The target was UmuD from Gallibacterium, a subunit of DNA polymerase V, the enzyme bacteria use to copy past damaged DNA.

Target sequence: MQLQVDTLQNAEQKYSYLPLPLYDDNPQKEYFNKQSNVHYRMDLNLYCIKKPHETFFLRVMNENLAAWGIDVGDMLIIEKTISVHLGDLVVIEKEQDLQLYEFFAEQNGELVFFSLDSRYPNITVKQLTDLNLQGVVVSTIHRLQKRRAA

Starting binder, a 72-residue minibinder: SLAEAIVEYLLDAGFSPKEIVDLIMEAILENRLERNEAKKYYPPDSPVLKAFDAVEELLREMYHEAFDKDRQ

Folding the sequences together gives this model.
Amino acid sequence: MQLQVDTLQNAEQKYSYLPLPLYDDNPQKEYFNKQSNVHYRMDLNLYCIKKPHETFFLRVMNENLAAWGIDVGDMLIIEKTISVHLGDLVVIEKEQDLQLYEFFAEQNGELVFFSLDSRYPNITVKQLTDLNLQGVVVSTIHRLQKRRAA
Amino acid sequence: SLAEAIVEYLLDAGFSPKEIVDLIMEAILENRLERNEAKKYYPPDSPVLKAFDAVEELLREMYHEAFDKDRQ
Repeated sequence: MQLQVDTLQNAEQKYSYLPLPLYDDNPQKEYFNKQSNVHYRMDLNLYCIKKPHETFFLRVMNENLAAWGIDVGDMLIIEKTISVHLGDLVVIEKEQDLQLYEFFAEQNGELVFFSLDSRYPNITVKQLTDLNLQGVVVSTIHRLQKRRAA
Repeated sequence: SLAEAIVEYLLDAGFSPKEIVDLIMEAILENRLERNEAKKYYPPDSPVLKAFDAVEELLREMYHEAFDKDRQ
């Protein structure tokens, strides 16, 4: 797996503080909070990052993740959490490398993790603590490449 | 079931349960890759994309059958 860790060292001053307008066609939203509805409704950091001190970024550097709709150059947002559910994409440290797996199945008291990289075998364990789990992928960021001259 | 019949056929052909599990996981990966490419050209409710989803469902059923036999 070709992943690059991109970790913010101090979340307090590295994030945008300018909430941007969110167009939301939900008529009941103004009903709940008229004091907060005037100028700012969306802060990308708050939307994407629930636990800033337990969050880090990985940049996708290879094409093997296409089966999950993840392209080279995409940014993964990872939460360092122990709550893992079937279908989640997880980051596991193995042999000094960060590797991506899907929590594919739980069967016969075993947890099966499906490797997203064909170079690595699938993993079967009896409990999560048998893995060097680094976190769960909670979001992806895919930039559209529109600003190139030609 | 069709999944049971296919796994039994592979066992009769000489594949071990472990080999069958490995083949199924590889097939799931390949099926997902082809589905992701097809998504560029077909709407989500098209028969083409539904066929990929049906193949994955069958492969998951086969996986459960082969996994159980590998653990026996």

The site combined target strands bearing Glu102, Phe104, Gln107, Glu110, Val112 and Phe114 with loops around Ala67 and Ser118. The binder faced it with its second and third helices. Every structure and binding effect here is a model's estimate, and none was measured. Each candidate was made from, and compared with, the best design so far, called the baseline.

## Candidate 1: Y63W

Predicted engagement of the target intensified with Y63W. In the binder's third helix, Tyr63 had rested against the target's Phe104 and Val112. Tryptophan kept both and reached Ala105, probably covering more of this nonpolar patch with its larger ring. Binder Asn36 stopped leaning on target Ala67, but the candidate still became the baseline.

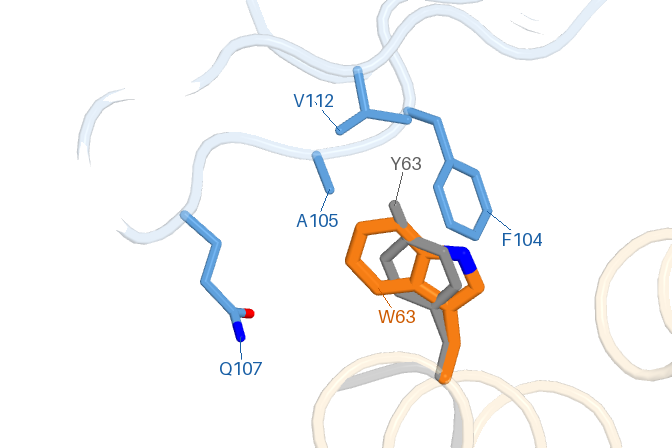
Y63W beside Phe104, Ala105, Gln107 and Val112, with the old side chain gray, the new one orange and target residues blue. Only one of the repeated predictions is pictured each time, with dashes for its possible hydrogen bonds; a bond that most other predictions lack is treated as absent in the text.

## Candidate 2: M25F

Following M25F, the binder was expected to bind more tightly. On the second helix, methionine and phenylalanine both met the target's Phe104, Phe114 and Asn122, so the list of partners did not explain the gain. A rigid ring may fit against aromatic neighbors better than a flexible chain. The mutation was kept.

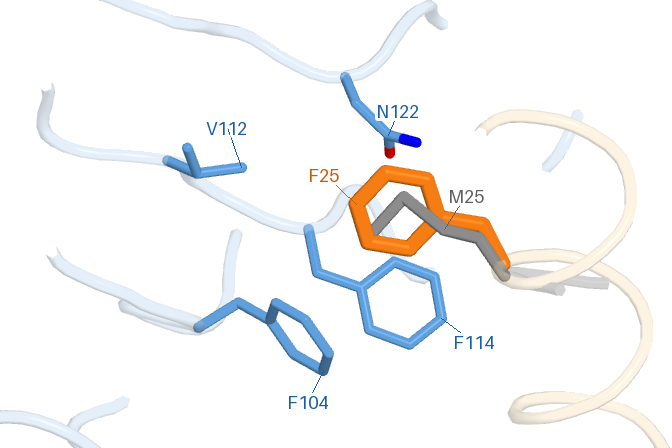
M25F with target Phe104, Val112, Phe114 and Asn122.

## Candidate 3: R71H

According to the model, R71H likely diminished binding. Arg71, near the binder's C-terminus, had formed a salt bridge with target Glu110. Histidine, shorter and mostly uncharged, only grazed that residue, which plausibly accounted for the loss. Arg71 stayed.

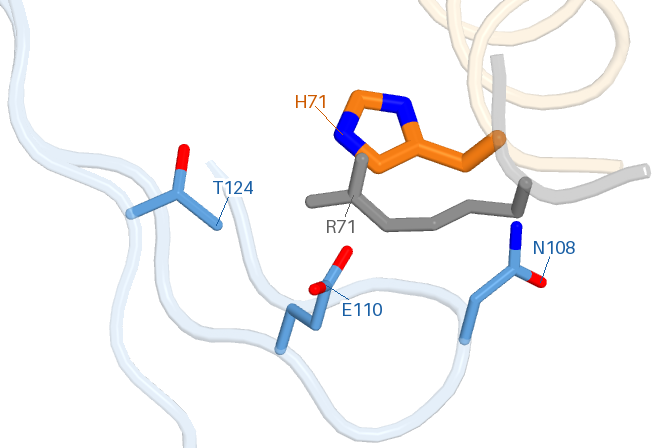
R71H with target Asn108, Glu110 and Thr124.

## Candidate 4: L29R/N36F

Carrying L29R/N36F, the binder was predicted to attach far more firmly. In the baseline, second-helix Leu29 only brushed target Phe114. Arginine lay along Phe114 and Ser118 and hydrogen-bonded to the backbone of Ser115 and Leu116. Further along the helix, position 36 traded a hydrogen bond with the target's Ala66 backbone for contact with Gly69. This comparison could not divide the credit, and both mutations entered the baseline.

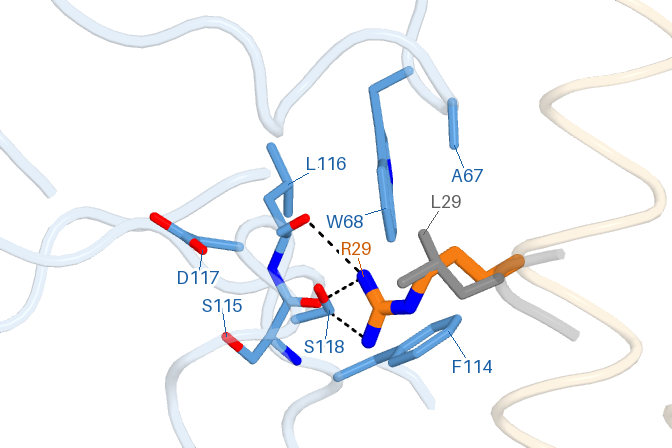
L29R with target Phe114, Ser115, Leu116, Ser118 and neighboring loop residues.

## Candidate 5: W63A/F67V

Modelled engagement waned sharply with W63A/F67V. Binder Trp63 had covered the target's Phe104, Ala105 and Val112, while Phe67, a turn away, met Gln107, Glu110 and Val112. With both shrunk, the model could not place the binder reliably. Removing so much nonpolar surface probably undermined the third helix's grip, and the pair was discarded.

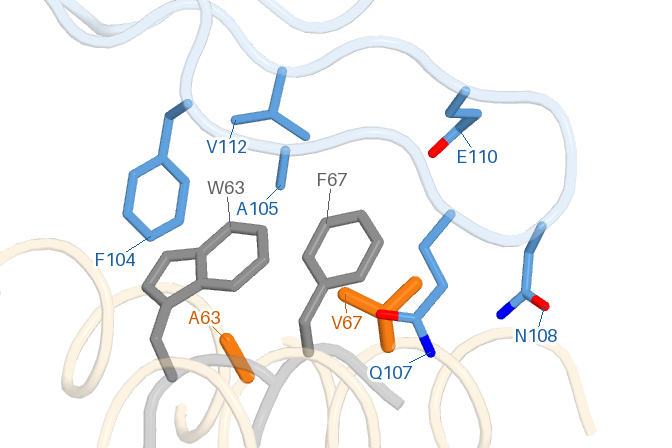
W63A/F67V with target Phe104, Ala105, Gln107, Glu110 and Val112.

## Candidate 6: I28L/F36I

After I28L/F36I, the binder was expected to bind about as tightly as the baseline. Leu28 met the target's Phe104 and Phe114 as isoleucine had, and Ile36 took over the contact with target Gly69. These second-helix positions seemed to accept other hydrophobic shapes, but neither mutation was adopted.

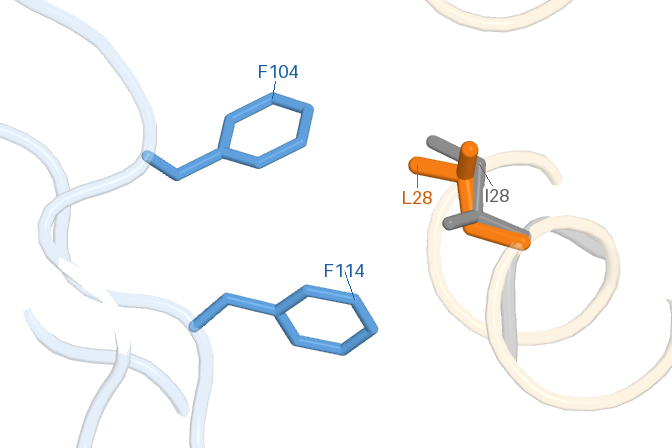
I28L with target Phe104 and Phe114.

## Candidate 7: F25M

The model suggested that F25M weakened binding. The restored methionine still touched the target's Phe104 and Phe114, but this time missed Asn122. The result agreed with candidate 2 in favoring a ring here, and Phe25 remained.

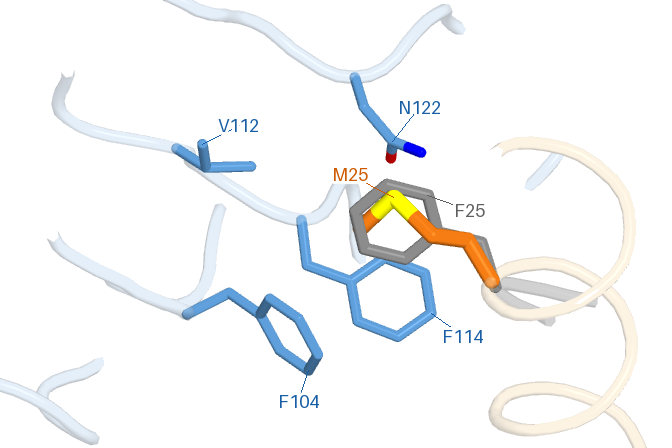
F25M with target Phe104, Val112, Phe114 and Asn122.

## Candidate 8: I28L

With I28L alone, the binder was predicted to hold on about as firmly. Either isomer sat against the target's Phe104 and Phe114, so the side chain's branch point apparently mattered little. This also suggested that F36I had been roughly neutral in candidate 6. Ile28 was retained.

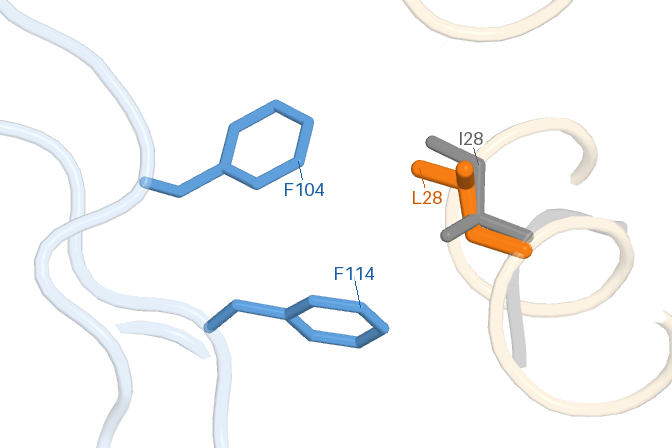
I28L, as a single mutation, with target Phe104 and Phe114.

## Candidate 9: R60Q/F67M

Computed engagement fell steeply with R60Q/F67M, both in the third helix. Gln60 stayed against target Phe104 but lacked arginine's hydrogen bond to that residue's backbone and its salt bridge with Glu102. Met67 only skimmed Gln107, giving up the ring's contacts with Glu110 and Val112. Binder Arg71 newly touched target Asn108. Either mutation could have caused the drop, and neither was kept.

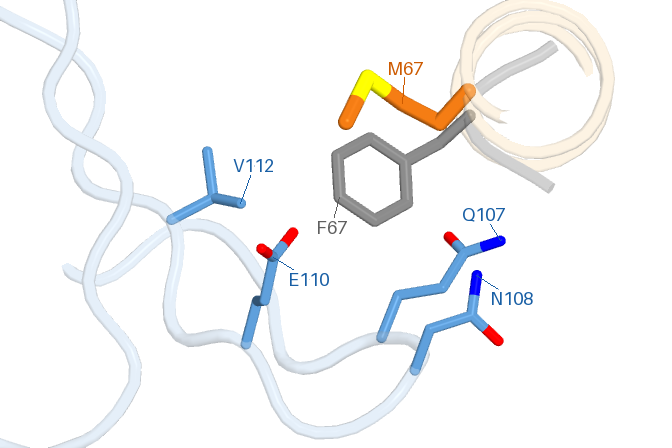
F67M with target Gln107, Asn108, Glu110 and Val112.

## Candidate 10: L33Y

Following L33Y, expected binding was about as tight as before. Leucine and tyrosine both rested on the target's Ala66 and Ala67 from the second helix. The larger ring and its hydroxyl found no new partner on this loop, so there was perhaps little to gain. The baseline stood.

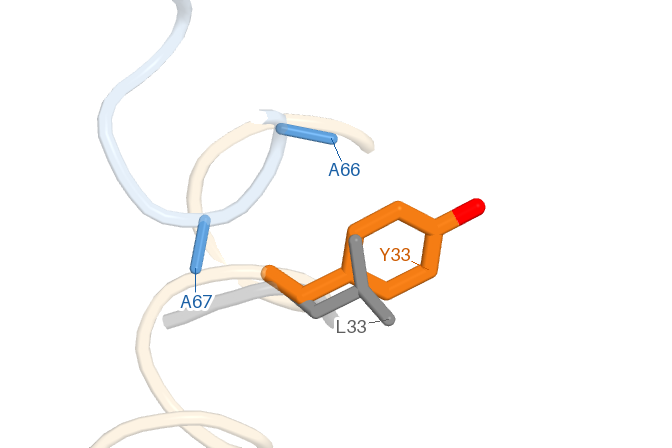
L33Y with target Ala66 and Ala67.

## Candidate 11: F25V/F67N

By the model's account, F25V/F67N likely reduced binding greatly. Val25 reached only target Phe114, losing Phe104 and Asn122. Asn67 hydrogen-bonded to target Gln107 but no longer met Glu110 or Val112. The new polar bond apparently could not make up for removing a ring from each helix, and the candidate was dropped.

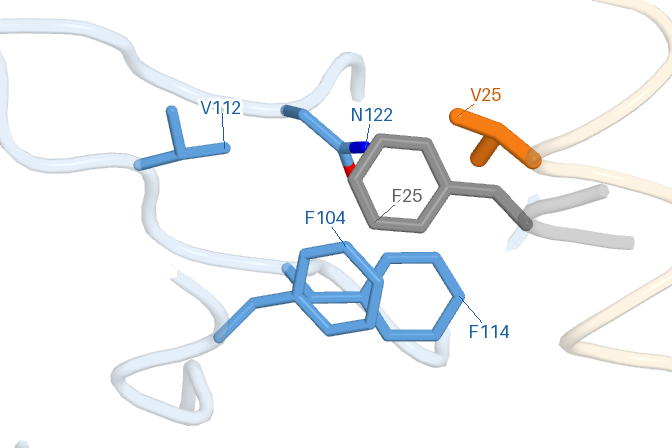
F25V with target Phe104, Val112, Phe114 and Asn122.

## Candidate 12: R60E/D68T

Carrying R60E/D68T, the binder was predicted to attach with roughly equal firmness. Glu60 kept contact with target Phe104 but lost the backbone hydrogen bond and the Glu102 salt bridge. Thr68 still hydrogen-bonded to target Gln107, though no longer to Asn108. Unless the mutations offset each other, Arg60's polar contacts were dispensable, pointing to F67M as the likelier cause of candidate 9's drop. The baseline was unchanged.

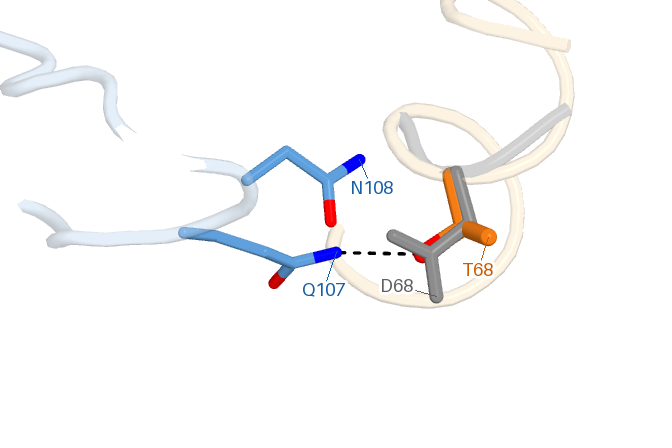
D68T with target Gln107 and Asn108.

## Candidate 13: F25M/R32F

Predicted engagement declined steeply with F25M/R32F. Met25 again missed target Asn122. On the same helix, Arg32 had lain against the target's Ala67 and Trp68 and formed a salt bridge with Glu102, whereas phenylalanine kept only Trp68. Nearby, binder Phe36 gained Ala66 and Ala67 while Leu33 lost Ala66. Since F25M alone had cost less, R32F probably added to the damage. Both were left behind.

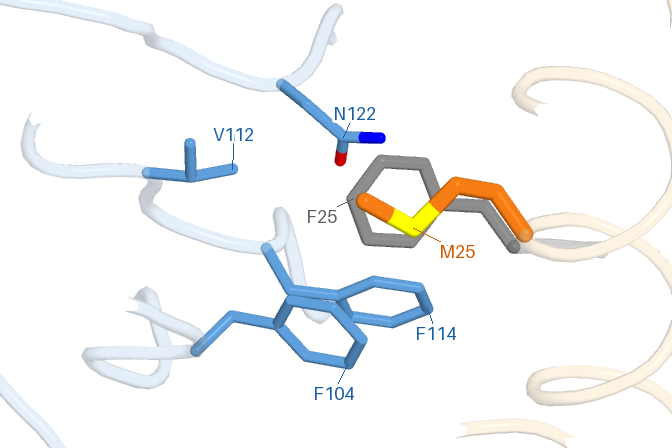
F25M with target Phe104, Val112, Phe114 and Asn122.

## Candidate 14: D68E

After D68E, the binder was expected to bind about as tightly as the baseline. The longer acid made the same hydrogen bonds to the target's Gln107 and Asn108, suggesting that the end of the third helix had room for either length. Asp68 stayed.

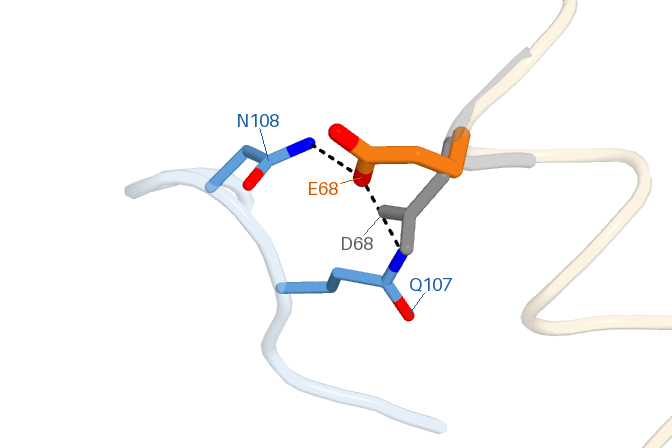
D68E with target Gln107 and Asn108.

## Candidate 15: R29Q

The model indicated that R29Q likely diminished binding by a wide margin. Glutamine made only glancing contact with the target's Phe114, Leu116 and Ser118, and the backbone hydrogen bonds to Ser115 and Leu116 disappeared. Binder Phe36 picked up target Ala66. Although glutamine can donate hydrogen bonds, it was probably too short to make them here, and Arg29 was kept.

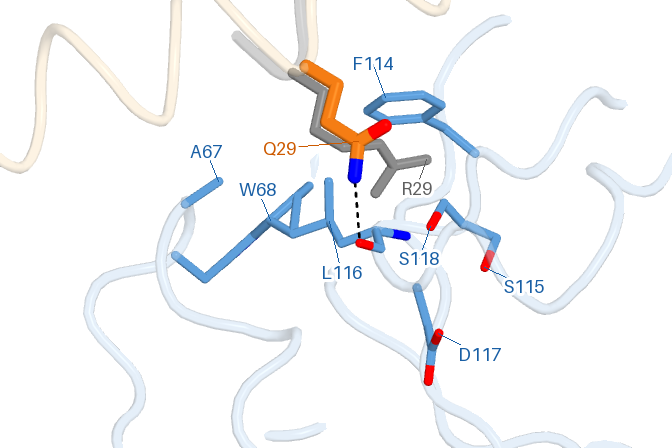
R29Q with target Phe114, Ser115, Leu116, Ser118 and neighboring loop residues.

## Candidate 16: R29E

With R29E, the binder was predicted to attach far less firmly. Glutamate scarcely reached the target's Phe114 and Ser118, and its carboxylate could not donate hydrogen bonds to backbone carbonyls. Neutral glutamine had also fared much worse, so losing arginine's reach and donor groups seemed a sufficient explanation. The mutation was not kept.

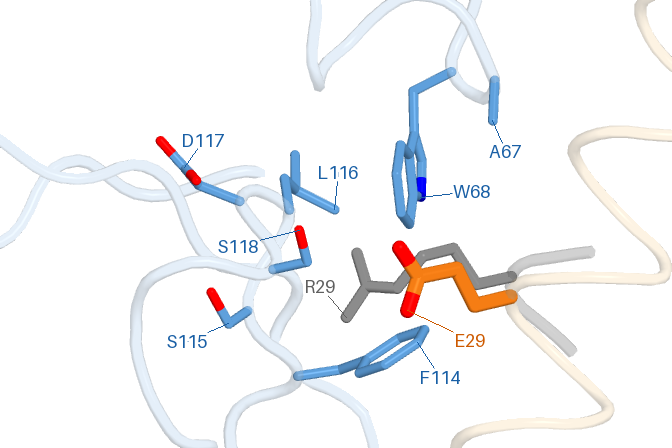
R29E with target Phe114, Ser115, Leu116, Ser118 and neighboring loop residues.

## What the target wants

The best design was candidate 4, carrying M25F/L29R/N36F/Y63W. Its predicted binding was far better than the starting design's, and its interface was modelled with confidence.

Final sequence: SLAEAIVEYLLDAGFSPKEIVDLIFEAIRENRLERFEAKKYYPPDSPVLKAFDAVEELLREMWHEAFDKDRQ

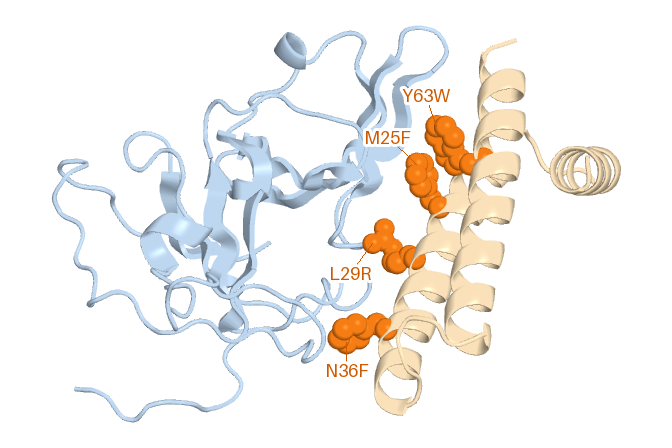
The final complex, with the target pale blue, the binder pale orange and side chains that differ from the start as orange spheres.

The predictions favored large aromatics over the target's strands: binder Phe25 against Phe104 and Phe114, Trp63 against Phe104, Ala105 and Val112, and Phe67 against Gln107, Glu110 and Val112. Position 67 was only changed alongside other mutations, but every candidate lacking its ring did much worse.

They also favored arginine at binder position 29, reaching the backbone of target Ser115 and Leu116, at 71, pairing with Glu110, and probably at 32, pairing with Glu102. Binder positions 28, 33 and 36 accepted the other largely hydrophobic residues tried, while 68 and apparently 60 tolerated different polar ones. The changes to avoid, by these predictions, were shrinking the aromatics and replacing Arg29, Arg71 or probably Arg32 with side chains unable to make their polar contacts.